User: The target is a bacterial cupin domain-containing protein.

Target sequence: MIWQKNKRLDVIYSASLHLNSLNSMMTFYLVRYGPGQVLLVTGGEGWYQEEGKPAQLLKNGDVVNIPPQVKHWHGATKDSWFVHLALTPGETEWLEPVHDEIYNSL

Starting nanobody, numbered sequentially: QVQLVESGGGSVQAGGSLRLSCAASGNISSIKTMGWFRQAPGKEREGVAALLTKSSYTYYADSVKGRFTVSLDNAKNTVYLQMNSLKPEDTALYYCAAAKNVIFGDVYYDDGWDYWGQGTQVTVSA

Modelled complex:
């Protein structure tokens, strides 16, 4: 039996919701994608934010080409759900959580 | 719009301290991030320290962590930069800046900042 190793592109369908309560919030994480990622927003509203840059509001039909090795996060706004496809050709590096003080300032 | 006026610059010996002030006026309710940049002769302008105005959550460049403290007096709409243990490498023109958007991180860029002061000179002699 001959083993063949093919490079694959993972397509991930992802949904997120930020629960809006007095002291309860779903945690989003800062990440890096080695070769980058493409986000295709299919529903709701979400934030995309790179470290050191302004947050960008994303809506249905938006496409984000996330650059290689860029520290960022994305996730639902406080008053919406957020659904996207992710084209992820490589590994995800999971980093620290987005601080509540950052998210609540949006 | 928003006006930013820096003060508190000057000359000091290495190891000394200075406190910079930045008074904000105008439509300041729109400001979500305030901070400090600096530009040394022959170098690009770089971020130094910043805070989120709603929470006062702070960020610092690695080169100034533990030496500089940024703070906000909401009653006076004034942001401060307390600079301790100053080094000759801290010599620069220091700018106050403000953004209508949330910006965070130990590295941050001057694009995306909406309002700028004219700068105050800090000179640190050996």

Model: All structures and binding effects here are computed, not measured.

User: The first candidate is K54N+Y59W+I103M. In the binder's CDR2, K54 hydrogen-bonds to the backbone of target N104, and Y59 has no steady contact. In CDR3, I103 rests against target G52, K53 and P54. What happens?

Model: It ranks worse, so the start remains the working design. N54 only grazes target S105, W59 finds no partner, and M103 loses target G52. A few contacts appear elsewhere, but perhaps too little is gained to offset the lost hydrogen bond. No single edit can be blamed.

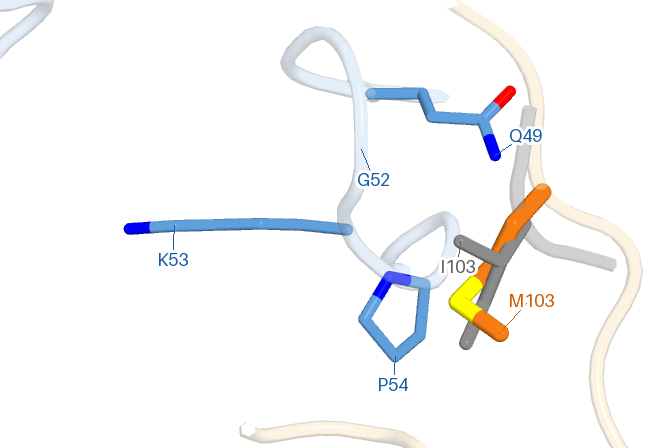
I103M beside target Q49, G52, K53 and P54, with the old side chain gray, the new one orange and target residues blue. Only one of the repeated predictions is pictured each time, with dashes for its possible hydrogen bonds; the text goes by what most predictions agree on, which may be fewer bonds.

User: What about K32T+F104Q+Y108F? K32, in CDR1, brushes target S105 and L106. In CDR3, Y108 touches target G52, while F104 nestles among target L30, Q49, W73 and I102 and forms a backbone hydrogen bond with G52.

Model: Predicted binding is far weaker, and no reliable pose emerges. Putting polar glutamine in place of a ring in largely hydrophobic surroundings is a plausible cause, though the other edits may contribute.

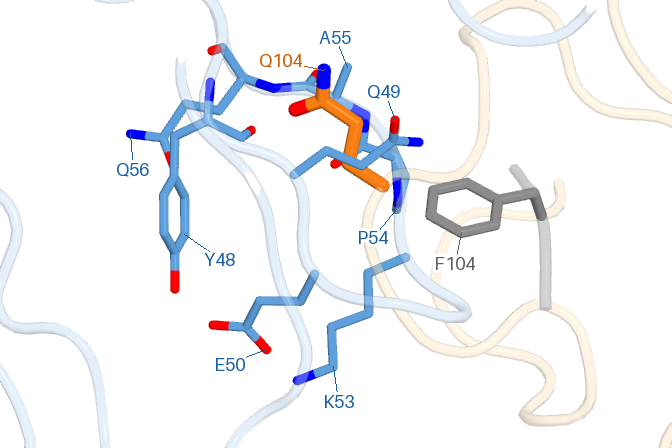
F104Q laid onto the earlier design's pose, near target Q49, E50, K53 and P54.

User: Next is N101S+V107T, both in CDR3. N101 lies against target P54, and V107 skims target E51 and G52.

Model: This ranks better and becomes the working design. Both new residues keep the old contacts, while binder S55 gains a hydrogen bond to the backbone of target E101. The nanobody may settle a little differently, but neither edit can take the credit alone.

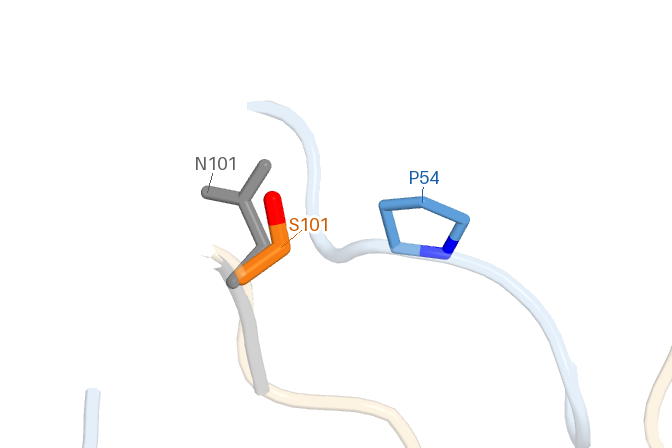
N101S next to target P54.

User: And I103W alone, where isoleucine meets target G52, K53 and P54?

Model: It ranks far worse, with no dependable pose. The much bulkier tryptophan probably cannot fit against this target loop without displacing CDR3.

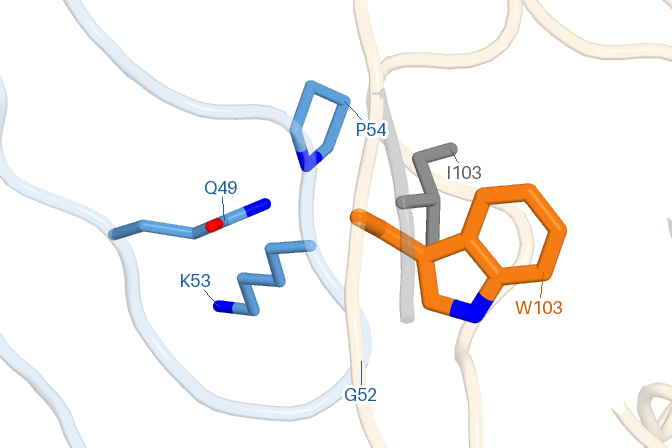
I103W with target Q49, G52, K53 and P54.

User: How does S101E+I103E+G105T fare? S101 touches target P54, I103 lies along target G52 to P54, and G105, also in CDR3, grazes target E51 and G52.

Model: The candidate is predicted to bind far more weakly, and its placement is uncertain. Two carboxylates may be costly to bury here, despite target K53 nearby, and threonine may restrict a turn that glycine allows. These effects cannot be separated.

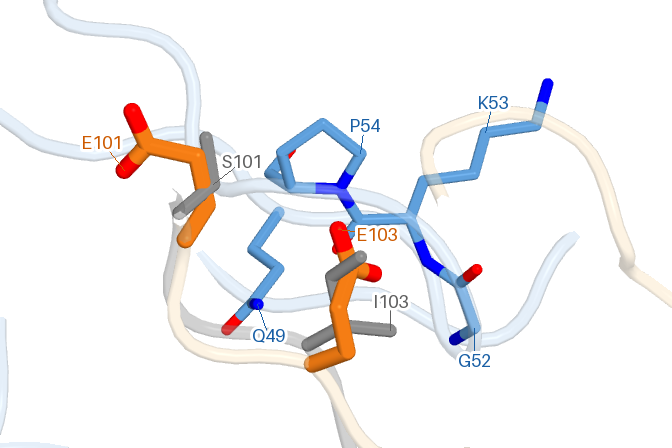
I103E and S101E near target Q49, G52, K53 and P54.

User: What does Y108F do by itself? The tyrosine sits against target G52.

Model: It ranks better and is carried forward. F108 has no steady target contact, but binder Y109 now reaches target G52. Binder D106 also gains a backbone hydrogen bond to target E51, although their negative charges come close. Removing the hydroxyl may let CDR3 rearrange favorably. This also suggests that Y108F was not the problem in K32T+F104Q+Y108F.

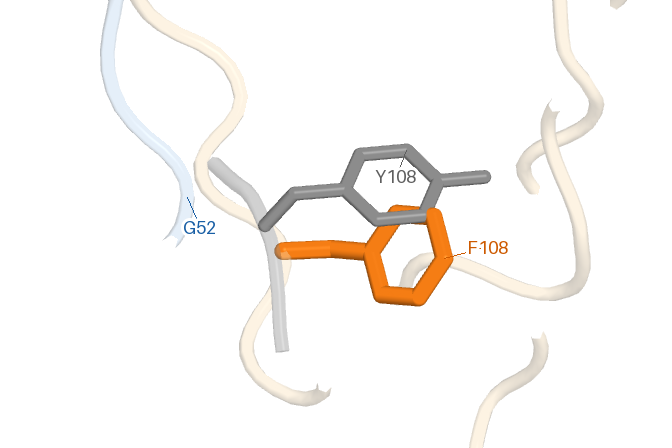
Y108F and target G52.

User: Take I28T+D106E. I28, in CDR1, has no steady contact, and D106 has that backbone bond and like-charge encounter with target E51.

Model: The ranking is about the same, so the working design stays. T28 makes no steady contact either. E106 keeps the bond, as a backbone interaction allows, and avoids the close approach of charges, with no evident benefit.

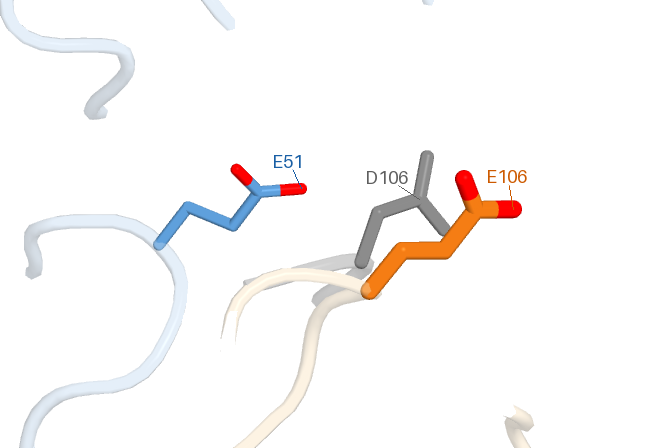
D106E beside target E51.

User: What about Y57V+G105Y+T107S? Y57, in CDR2, lies across target H99, E101 and I102. G105 and T107 only brush target E51 and G52.

Model: This one ranks far worse and yields no trustworthy pose. Valine probably cannot cover the surface that tyrosine does, and a ring at binder position 105 could crowd the loop. Any of the three edits may contribute.

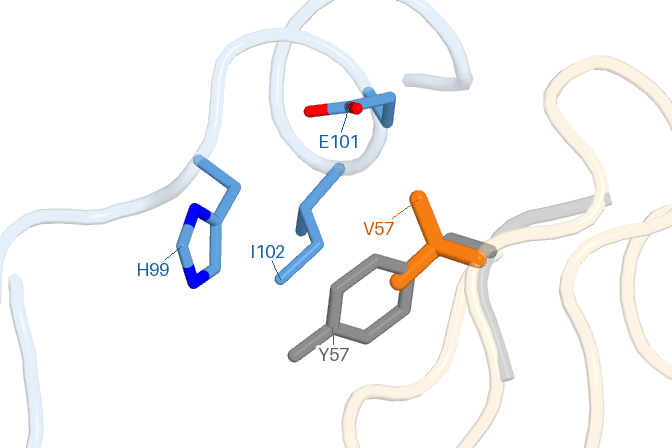
Y57V laid onto the earlier design's pose, with target H99, E101 and I102.

User: And I28T on its own, at a position with no steady target contact?

Model: Predicted binding is essentially unchanged, and the edit is not kept. T28 stays off the interface, though binder L52 loses a contact with target S105. Together with I28T+D106E, this suggests that D106E is roughly neutral too.

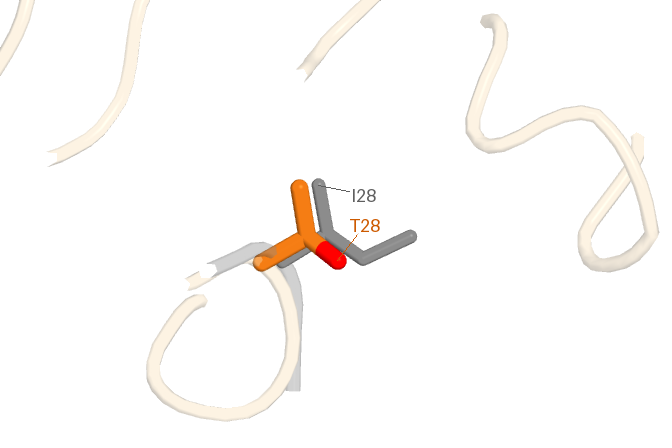
I28T, with no target residue close enough to be drawn.

User: Next is V102L+F104L, in CDR3. V102 touches target S105 and L106 and hydrogen-bonds through its backbone to target Q49. F104 sits among target L30, Q49, W73 and I102.

Model: It ranks far worse, without a credible pose. Both replacements are hydrophobic, so shape seems to matter: leucine is larger than valine and lacks phenylalanine's flat ring. Either mismatch could be responsible.

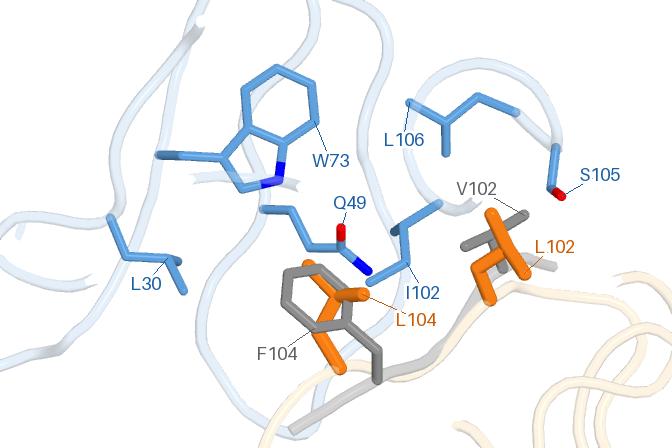
V102L and F104L among target L30, Q49, W73, I102, S105 and L106.

User: How about S55A+I103H? S55, in CDR2, rests on target E101 and hydrogen-bonds to its backbone and to target S105. I103 contacts target G52, K53 and P54.

Model: The prediction is for far weaker binding. H103 keeps those contacts, but A55 loses both hydrogen bonds, and binder L52 and K54 lose their hold around target N104 and S105. Binder T107 gains contact with target E51. The missing hydroxyl probably loosens CDR2, though histidine may also carry a cost.

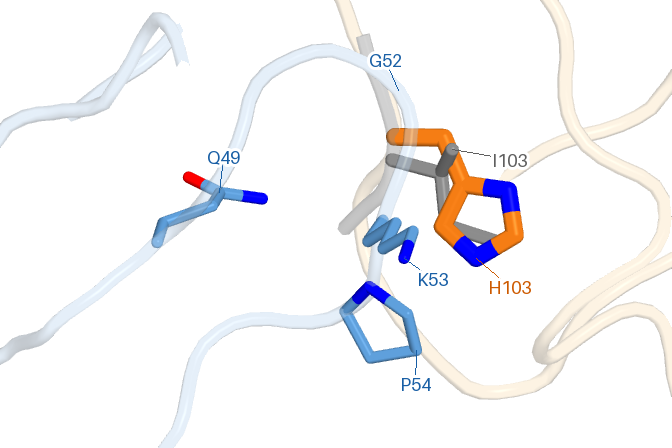
I103H against target Q49, G52, K53 and P54.

User: What happens with T107L+D110L+G112K, all in CDR3? T107 grazes target E51 and G52, D110 has no steady contact, and G112 just reaches target P54.

Model: The candidate ranks better and becomes the working design. L107 now leans on target E51, and K112 lies against target K53 and P54, while L110 has no steady partner. Binder I103 gives up target K53 and P54, and binder L52 loses target S105. The longer side chains at 107 and 112 may cover the target loop better, but the gain belongs to the set.

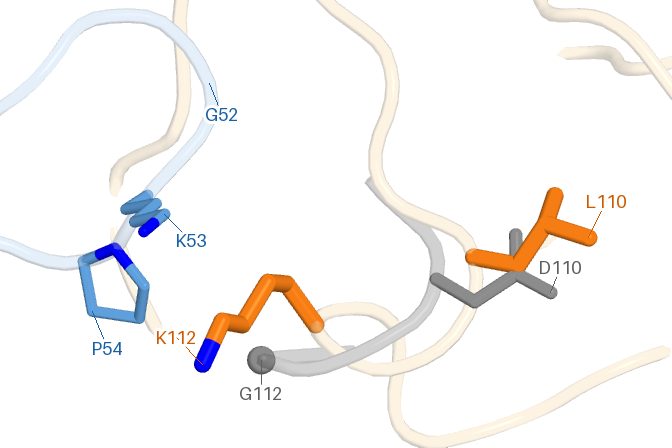
G112K and D110L with target G52, K53 and P54.

User: And S55M, replacing the serine that hydrogen-bonds to the target's E101 backbone and S105?

Model: It ranks far worse. M55 still touches target E101 but makes neither hydrogen bond. As with alanine, nonpolar contact seems a poor substitute for the hydroxyl.

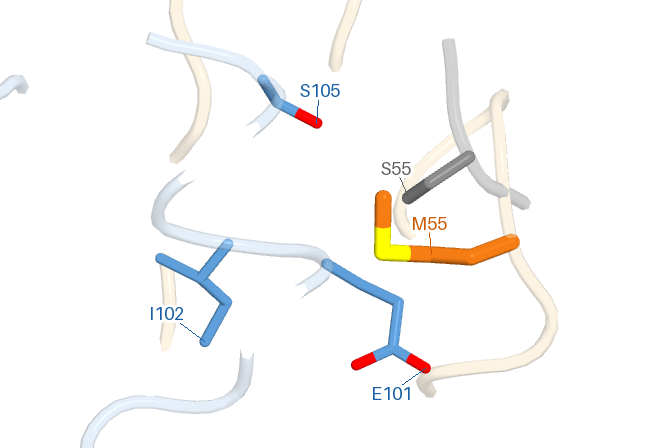
S55M near target E101, I102 and S105.

User: What about K112N? The lysine lies against target K53 and P54.

Model: Binding is predicted to be far weaker. N112 keeps target P54 and gains a hydrogen bond to the backbone of target G52, but loses target K53. Binder F104 also picks up target E51. Lysine's long chain may suit this surface better, though the contacts hardly explain so large a drop.

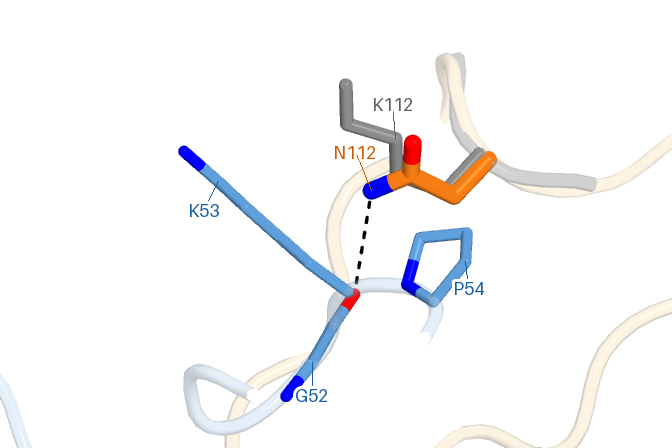
K112N with target G52, K53 and P54.

User: How does V102S do? The valine has its backbone bond to target Q49 and sits against target S105 and L106.

Model: It ranks worse. S102 keeps the Q49 bond and adds hydrogen bonds to target S105, including its backbone. However, the nonpolar contacts with target S105 and L106 go, and binder K54 loses target S105. The new bonds probably do not repay the lost packing and the cost of stripping water from a hydroxyl.

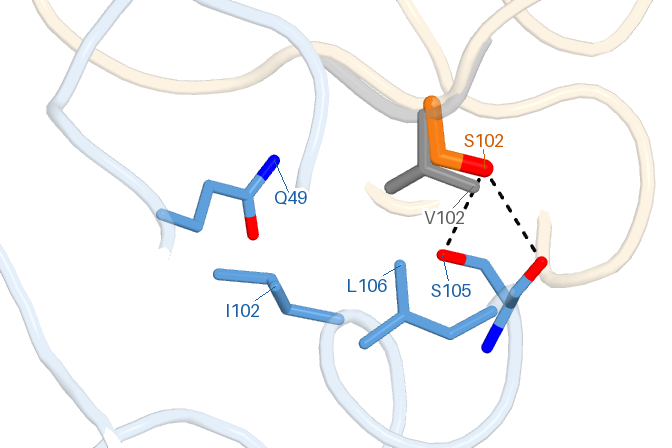
V102S among target Q49, I102, S105 and L106.

User: And S55R, again at the serine bonded to target E101 and S105?

Model: This ranks far worse. R55 touches target E101 without forming a salt bridge, and both hydrogen bonds vanish. Binder K54 loses target N104 and S105, while binder F104 trades target L30 for E51. The site seems to favor a small hydroxyl over a long side chain, even one of complementary charge.

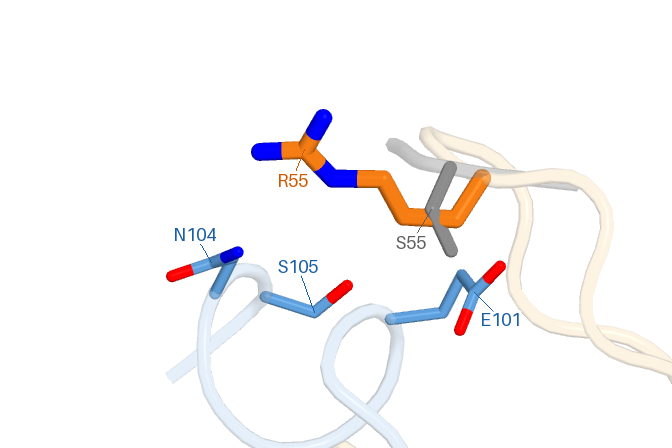
S55R near target E101, N104 and S105.

User: What of S101R+F104G+K112R? S101 touches target P54, F104 sits among target L30, Q49, W73 and I102, and K112 covers target K53 and P54.

Model: It is predicted to bind far more weakly, with no reliable pose. Glycine removes the ring entirely, the likeliest cause, although two arginines near target K53 could add crowding and repulsion.

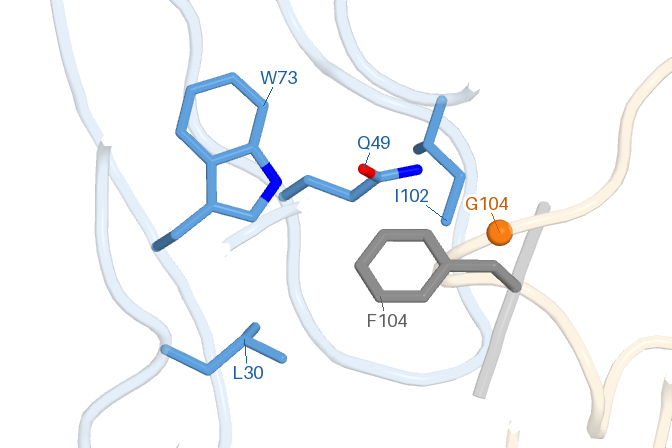
F104G with target L30, Q49, W73 and I102.

User: Which design is best overall, and what does this target want?

Model: The best is the working design reached with T107L+D110L+G112K. Relative to the start it carries N101S+V107L+Y108F+D110L+G112K and ranks far better, with moderate confidence in its predicted interface.

Final sequence: QVQLVESGGGSVQAGGSLRLSCAASGNISSIKTMGWFRQAPGKEREGVAALLTKSSYTYYADSVKGRFTVSLDNAKNTVYLQMNSLKPEDTALYYCAAAKSVIFGDLFYLDKWDYWGQGTQVTVSA

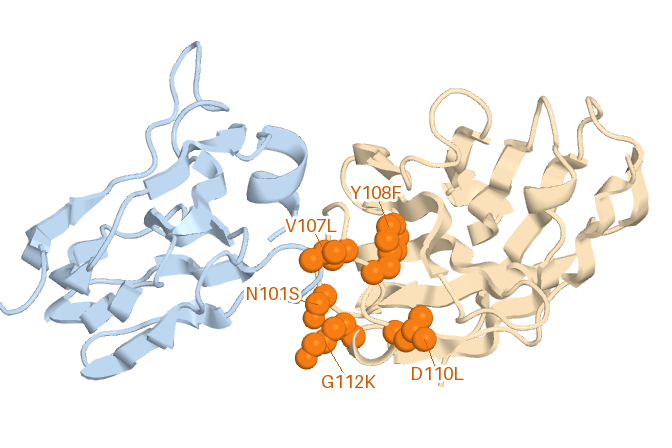
The final complex, with the target pale blue, the binder pale orange and side chains that differ from the start as orange spheres.

The predictions favor an aromatic ring at binder position 104, set among target L30, Q49, W73 and I102, though F104 is only ever replaced alongside other edits. Beside it, they favor compact, nonpolar V102 against target S105 and L106. Both residues also make backbone hydrogen bonds, to target G52 and Q49 respectively.

On the target's helix around E101 to S105, the clearest preference is for the small hydroxyl of binder S55. Binder L52, K54 and Y57 complete that patch, with the evidence for keeping K54 and Y57 coming only from combined edits.

Along the target loop from E51 to P54, the predictions favor a moderately sized hydrophobic residue at binder 103 and the long chain of K112, accompanied by S101, L107 and Y109. Phenylalanine beats tyrosine at binder 108, apparently indirectly.

They disfavor tryptophan at binder 103, serine at 102, asparagine at 112 and loss of the hydroxyl at 55, and they give reason for caution about replacing G105. An extra hydrogen bond does not appear to make up for lost packing.